Side-chain changes in a minibinder against a bacterial cytoplasmic protein

The site on this bacterial cytoplasmic protein poses a mixed chemical problem. Its helical part sets methionines and isoleucines among charged side chains, and a strand and loops lie alongside. A binder has to cover nonpolar surface while compensating any polar groups it removes from water.

Target sequence: MNEAEQINFTVDRGNLYREESITDLKVASIRKMVPVTENGEEDPSRTPMFLGHTQIITPQGPLPLQARLMANNLQEAMDAFPGAMEQEMAKMIEQIRKMQEEEQKKQRDDSRIIVPGR

Starting minibinder, 68 residues: SVRRRILRFMLRLLYDSMSNLEFQMRMVRRYIKRNPGKDREVAERLLSYAQRRYDAYAREARSVEKQL

Predicted structure:
Amino acid sequence: MNEAEQINFTVDRGNLYREESITDLKVASIRKMVPVTENGEEDPSRTPMFLGHTQIITPQGPLPLQARLMANNLQEAMDAFPGAMEQEMAKMIEQIRKMQEEEQKKQRDDSRIIVPGR
Amino acid sequence: SVRRRILRFMLRLLYDSMSNLEFQMRMVRRYIKRNPGKDREVAERLLSYAQRRYDAYAREARSVEKQL
Repeated sequence: MNEAEQINFTVDRGNLYREESITDLKVASIRKMVPVTENGEEDPSRTPMFLGHTQIITPQGPLPLQARLMANNLQEAMDAFPGAMEQEMAKMIEQIRKMQEEEQKKQRDDSRIIVPGR
Repeated sequence: SVRRRILRFMLRLLYDSMSNLEFQMRMVRRYIKRNPGKDREVAERLLSYAQRRYDAYAREARSVEKQL
């Protein structure tokens, strides 16, 4: 029995992509996921995908914004990028507000005093 | 010189950071305009923080420029 075979990190050879990263070195990072065969050649039977990435700077550090860009080519991806990042930022802002409300509620609940000896 | 090339590289990084913060601030301002009152406290804190970081980078950039 081979223990390495029981802990198996087999590559899914039917689901390979070549990642192409394109950036303006300022705000935008666009990843094109090009489907490939197990030999690394382009696979025309599957459709490329585009992912957009940027980050926002917060007091807690950089937070990533990442979204799929609904695009068939790089020019469409670049056109879609600002709107997609704005939508992700809106979701992030809402999530931050909800976490702050939960934290403030927890702090008030924790500060309610257990009256000693009563 | 090597020193000047290093300083110009640092300056490029500072300007790139400032440009990223300008983009962030524009996104947050548009959010506030489209969503008056909603999540305003969070959005204003993000905007204020981005402005402070921008100003700090601008001060550092001016310092580097003086050394060139």

All structures and binding effects described here are computed predictions, not measurements. Each variant is made from the current lead, the best design up to that point, and is compared with it. Mutations are always in the binder.

1. The double mutation p.Gln24Val/p.Tyr49Gln ranks lower than the starting design. It replaces an amide with a branched hydrocarbon in helix 1, and an aromatic ring with an amide in helix 2. Neither design can be placed reliably on the target, so contacts do not explain the result. The starting design remains the current lead.

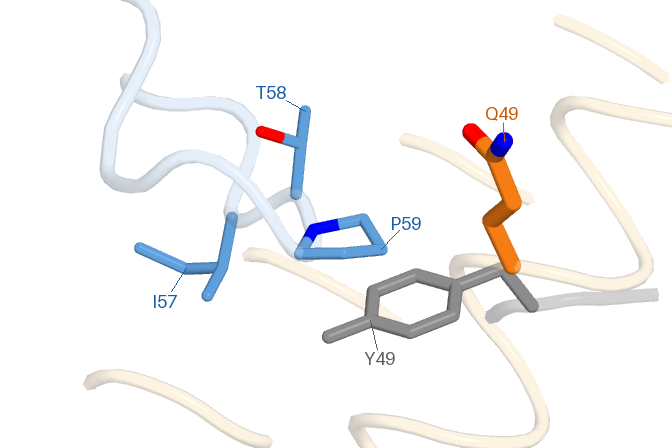
Binder mutation p.Tyr49Gln, with the old side chain in gray, the new one in orange, and target Ile57, Thr58 and Pro59 in blue. The close-ups each come from a single predicted structure, whose polar contacts are dashed; some don't hold up in repeat predictions, and the text doesn't count them.

2. In helix 1, p.Asn20His is predicted to boost binding, and this variant becomes the current lead. The binder, previously of uncertain placement, now adopts a defined position. His20 hydrogen-bonds to the backbone of target Lys26 and Gln55 and rests against Val27 and Gln55. Its imidazole probably suits this junction of loop and strand by combining polar nitrogens with a compact, flat surface.

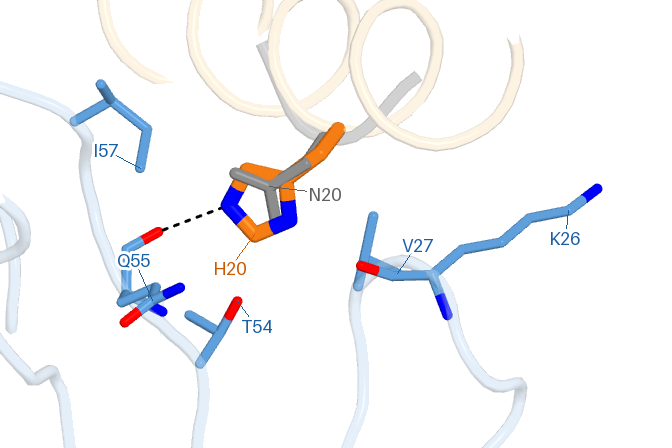
Mutation p.Asn20His with target Lys26, Val27, Thr54, Gln55 and Ile57.

3. At the same position, p.His20Trp ranks far lower. Where histidine links the backbone of target Lys26 and Gln55, tryptophan leaves the binder without a dependable placement. An aromatic ring alone seems insufficient: indole is bulkier and lacks the acceptor nitrogen of imidazole. His20 stays.

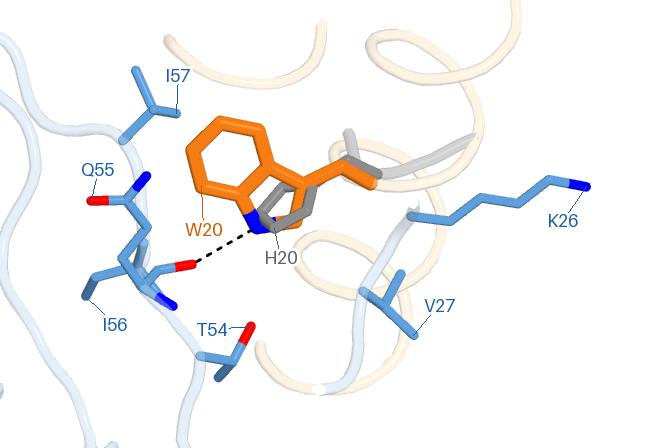
Mutation p.His20Trp with target Lys26, Val27 and Thr54 through Ile57.

4. The helix 2 pair p.Asp39Gln/p.Tyr49Phe leaves predicted binding about the same and is not kept. Asp39 lies against target Ile93 and forms a salt bridge with Arg97, whereas Gln39 only grazes these residues and Glu94. Phe49 preserves the tyrosine's contacts with target Ile57, Thr58 and Pro59. The hydroxyl may therefore be dispensable, although the two mutations could offset each other.

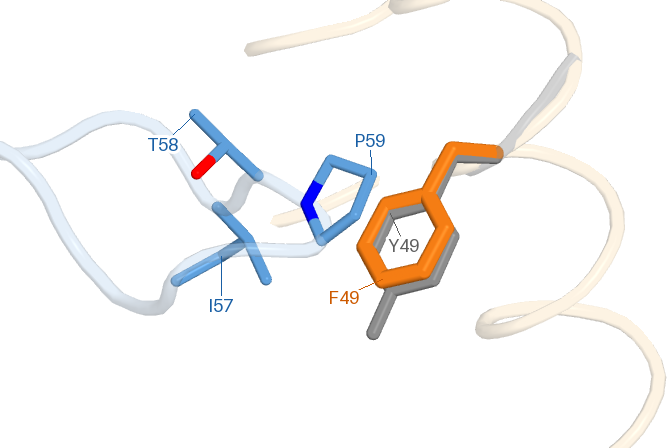
Mutation p.Tyr49Phe with target Ile57, Thr58 and Pro59.

5. The mutation p.Tyr49Ala is predicted to diminish binding. Alanine still meets target Thr58 and Pro59 but no longer reaches Ile57. Elsewhere, binder His20 gains contact with target Lys26 and a hydrogen bond to Thr54, without making up the difference. A large ring appears to cover this patch better than a methyl group, and Tyr49 is retained.

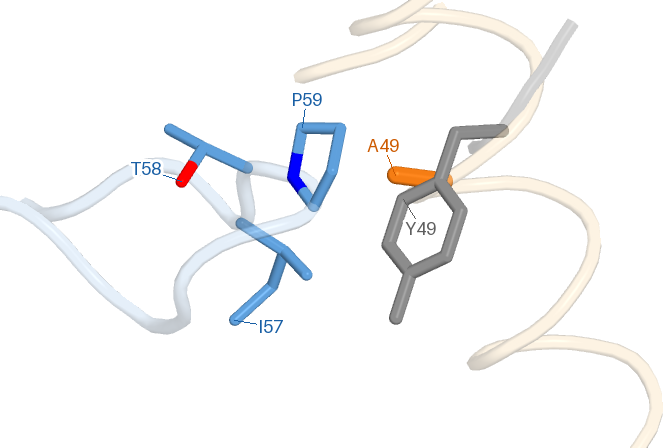
Mutation p.Tyr49Ala with target Ile57, Thr58 and Pro59.

6. With p.Met27Asn in helix 1, the design ranks far lower. In the current lead, Met27 nestles against Met85, Glu86 and Met89 on the target helix; with asparagine, the model no longer settles on a trustworthy arrangement. A short polar amide is probably a poor substitute for a flexible nonpolar chain that can mold itself to the target's methionines. Met27 stays.

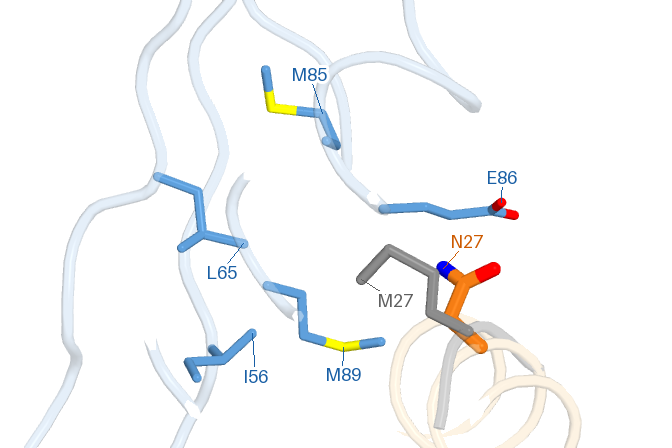
Mutation p.Met27Asn with target Ile56, Leu65, Met85, Glu86 and Met89.

7. Predicted binding is essentially unchanged by p.Arg45Ser in helix 2. The arginine only brushes target Gln100, and serine makes no persistent contact. The long, positively charged side chain seems to contribute little here, and the current lead stands.

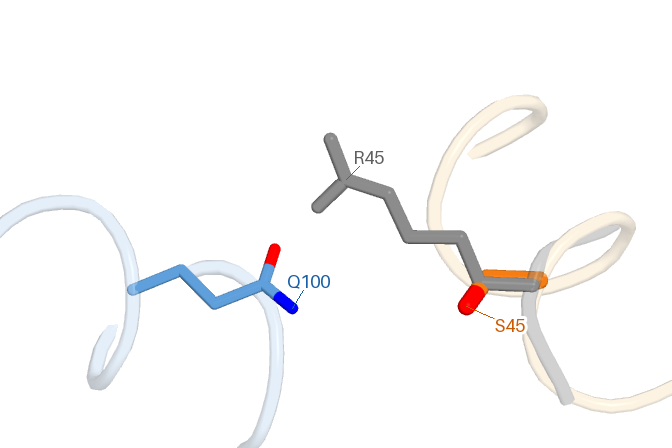
Mutation p.Arg45Ser with target Gln100.

8. The variant p.Arg45Ala also ranks about level with the current lead and is not adopted. Alanine gives up the marginal contact with target Gln100, while binder Phe23 picks up target Phe81 with no evident benefit. Together with the serine result, this suggests a tolerant position at the rim of the interface.

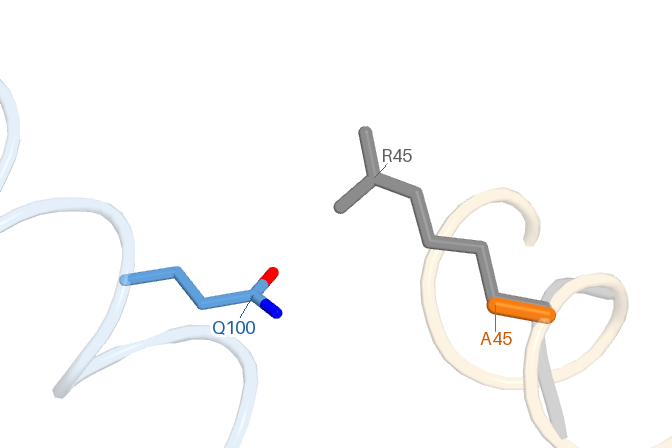
Mutation p.Arg45Ala with target Gln100.

9. In helix 2, p.Asp39Asn ranks higher and is carried forward. Asparagine keeps the aspartate's packing against target Ile93 and Arg97, and trades the salt bridge for hydrogen bonds to Glu94 and Arg97. A neutral amide can both donate and accept, which may suit these oppositely charged neighbors better than a carboxylate. Length probably matters too, since the longer glutamine in variant 4 makes only glancing contact.

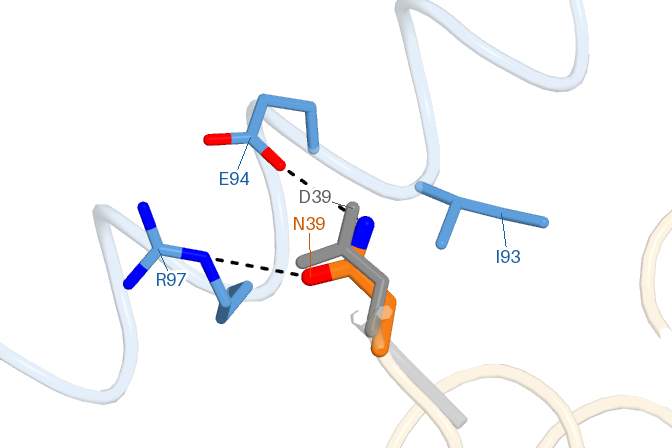
Mutation p.Asp39Asn with target Ile93, Glu94 and Arg97.

10. Together, p.Asp16Asn/p.Val42Ile are predicted to boost binding, and both enter the current lead. In helix 1, Asp16 only skims target Leu25 and Lys26, whereas Asn16 hydrogen-bonds to the Leu25 backbone and lies against Lys26. In helix 2, Ile42 keeps the valine's contacts with target Ile93, Ile96 and Arg97 and extends to Gln100. Binder Phe23 and Tyr31 gain contact with target Phe81 and Met89, respectively, while hydrogen bonds from binder Asn39 to target Arg97 and from binder Arg45 to target Gln100 are lost. Backbone pairing, fuller packing or both could account for the gain.

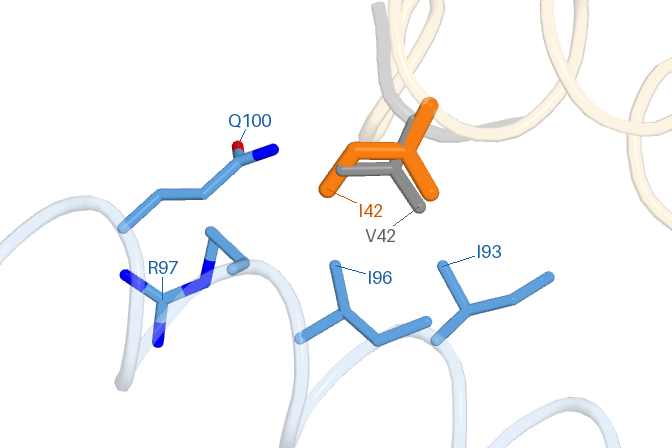
Mutation p.Val42Ile with target Ile93, Ile96, Arg97 and Gln100.

11. The charge reversal p.Arg53Asp in helix 2 ranks lower and is discarded. Both side chains make only faint contact with target Ile57, so the contacts do not explain the decline. The weaker tendency of aspartate to form helices is one possible cause.

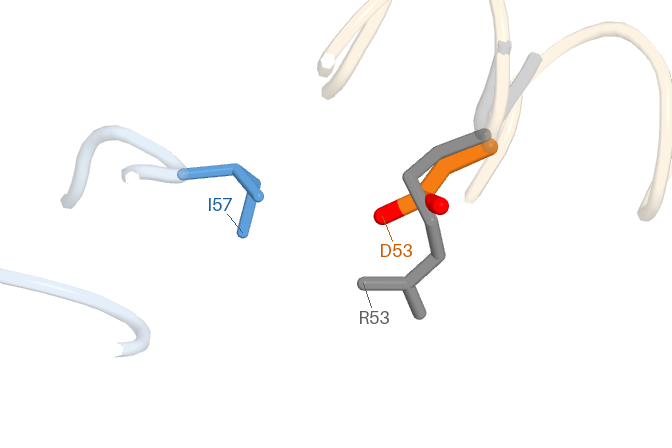
Mutation p.Arg53Asp with target Ile57.

12. The combination p.Arg30Tyr/p.Tyr49Asp is predicted to diminish binding sharply, and neither mutation is kept. In helix 1, Tyr30 touches target Glu86 but cannot reproduce the arginine's salt bridge. Asp49 retains target Pro59 and loses Ile57 and Thr58. Binder Arg53 gains contact with Ile57, but binder Arg34 loses its salt bridge to Glu86, and binder Tyr31 and Ile42 part from target Met89 and Ile93, respectively. Lost charge pairing and a carboxylate on a largely nonpolar patch are both plausible causes, and this variant cannot separate them.

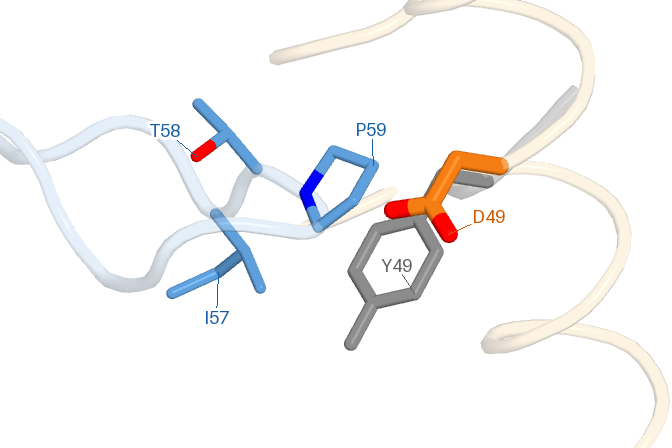
Mutation p.Tyr49Asp with target Ile57, Thr58 and Pro59.

13. The variant p.Ile42Ala ranks lower. Isoleucine spans target Ile93, Ile96, Arg97 and Gln100, whereas alanine reaches only Arg97. Binder Asn39 recovers its hydrogen bond to Arg97, but binder Tyr31 loses target Met89 and binder Leu46 loses target Ile93. Nonpolar bulk here seems to help seat the binder along the target helix, and Ile42 remains.

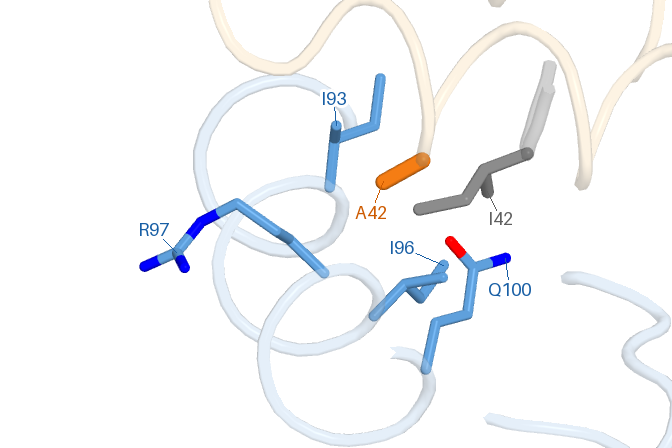
Mutation p.Ile42Ala with target Ile93, Ile96, Arg97 and Gln100.

14. In helix 1, p.Gln24Phe is predicted to diminish binding. Glutamine lies along target Ile56 and Ile57 and hydrogen-bonds to the Ile57 backbone; phenylalanine contacts Ile56 and Met89, but its ring cannot make that bond. Binder Asn16 shifts its backbone hydrogen bond from target Leu25 to Lys26 and loses its packing there, and binder His20 loses its bond to Lys26. New contacts from binder Phe23 to target Thr54 and Met85 apparently do not repay this disturbance of the polar network. Gln24 stays.

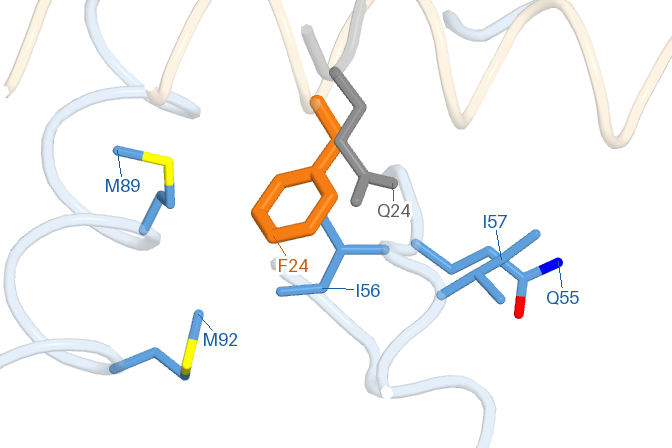
Mutation p.Gln24Phe with target Gln55, Ile56, Ile57, Met89 and Met92.

15. The mutation p.Val28Leu in helix 1 ranks higher and joins the current lead. Valine and leucine both sit against target Met89, so the direct contact offers little explanation. Elsewhere, binder Lys38 gains contact with target Arg97 and binder Asn39 regains its hydrogen bond to it, while binder Leu46 loses target Ile93. Leucine's longer reach or greater helix propensity may improve the overall fit.

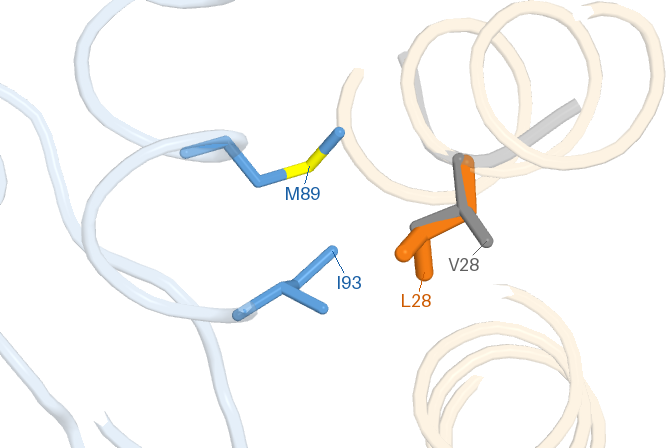
Mutation p.Val28Leu with target Met89 and Ile93.

16. Near the end of helix 2, p.Lys66Arg makes no appreciable difference to the ranking and is not retained. Neither side chain has lasting contact with the target, and the positive charge is conserved, which probably accounts for the neutral result.

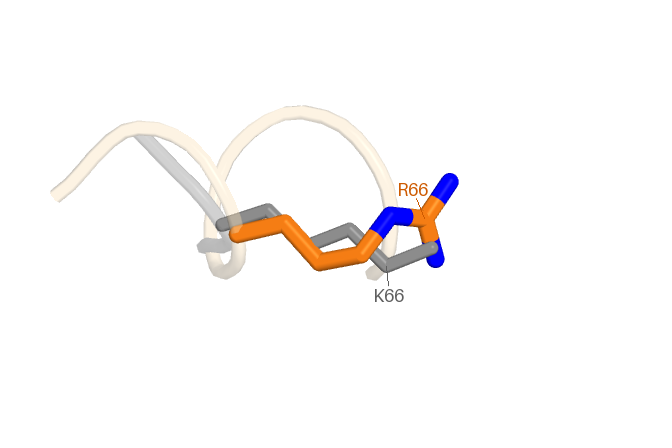
Mutation p.Lys66Arg, with no target residue close enough to be drawn.

The best design overall is variant 15, which carries p.Asp16Asn/p.Asn20His/p.Val28Leu/p.Asp39Asn/p.Val42Ile. It ranks far higher than the starting design, and its interface is predicted with confidence.

Final sequence: SVRRRILRFMLRLLYNSMSHLEFQMRMLRRYIKRNPGKNREIAERLLSYAQRRYDAYAREARSVEKQL

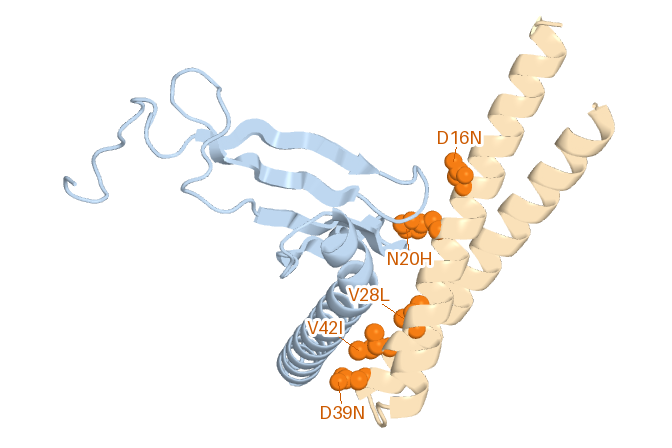
The whole final complex, with the target in pale blue, the binder in pale orange, and side chains that differ from the start as orange spheres.

Along the target's strand and neighboring loop, the predictions favor binder side chains that hydrogen-bond to exposed backbone. These are histidine at position 20 for target Lys26 and Gln55, glutamine at 24 for Ile57, and asparagine at 16 for Leu25, although the last is introduced only alongside another mutation.

On the target helix, they favor substantial nonpolar side chains: methionine at binder position 27 and leucine at 28 around target Met89, and isoleucine at 42 against Ile93 and Ile96. An aromatic ring at binder position 49 covers target Ile57 through Pro59. Among the charged residues, a short neutral amide at binder position 39 suits target Glu94 and Arg97. Binder Arg30 and Arg34 pair with target Glu86, though neither contribution is isolated. Binder positions 45 and 66 tolerate the substitutions tried.

The predictions disfavor bulky aromatics in place of binder His20 or Gln24, a short polar residue at 27, alanine at 42 or 49, and aspartate at 53. Glutamine and aspartate at 49 also look unfavorable, on the evidence of paired mutations only. Overall, the favored binder meets the target's exposed backbone with hydrogen-bonding side chains and fills its nonpolar patches with side chains large enough to span them.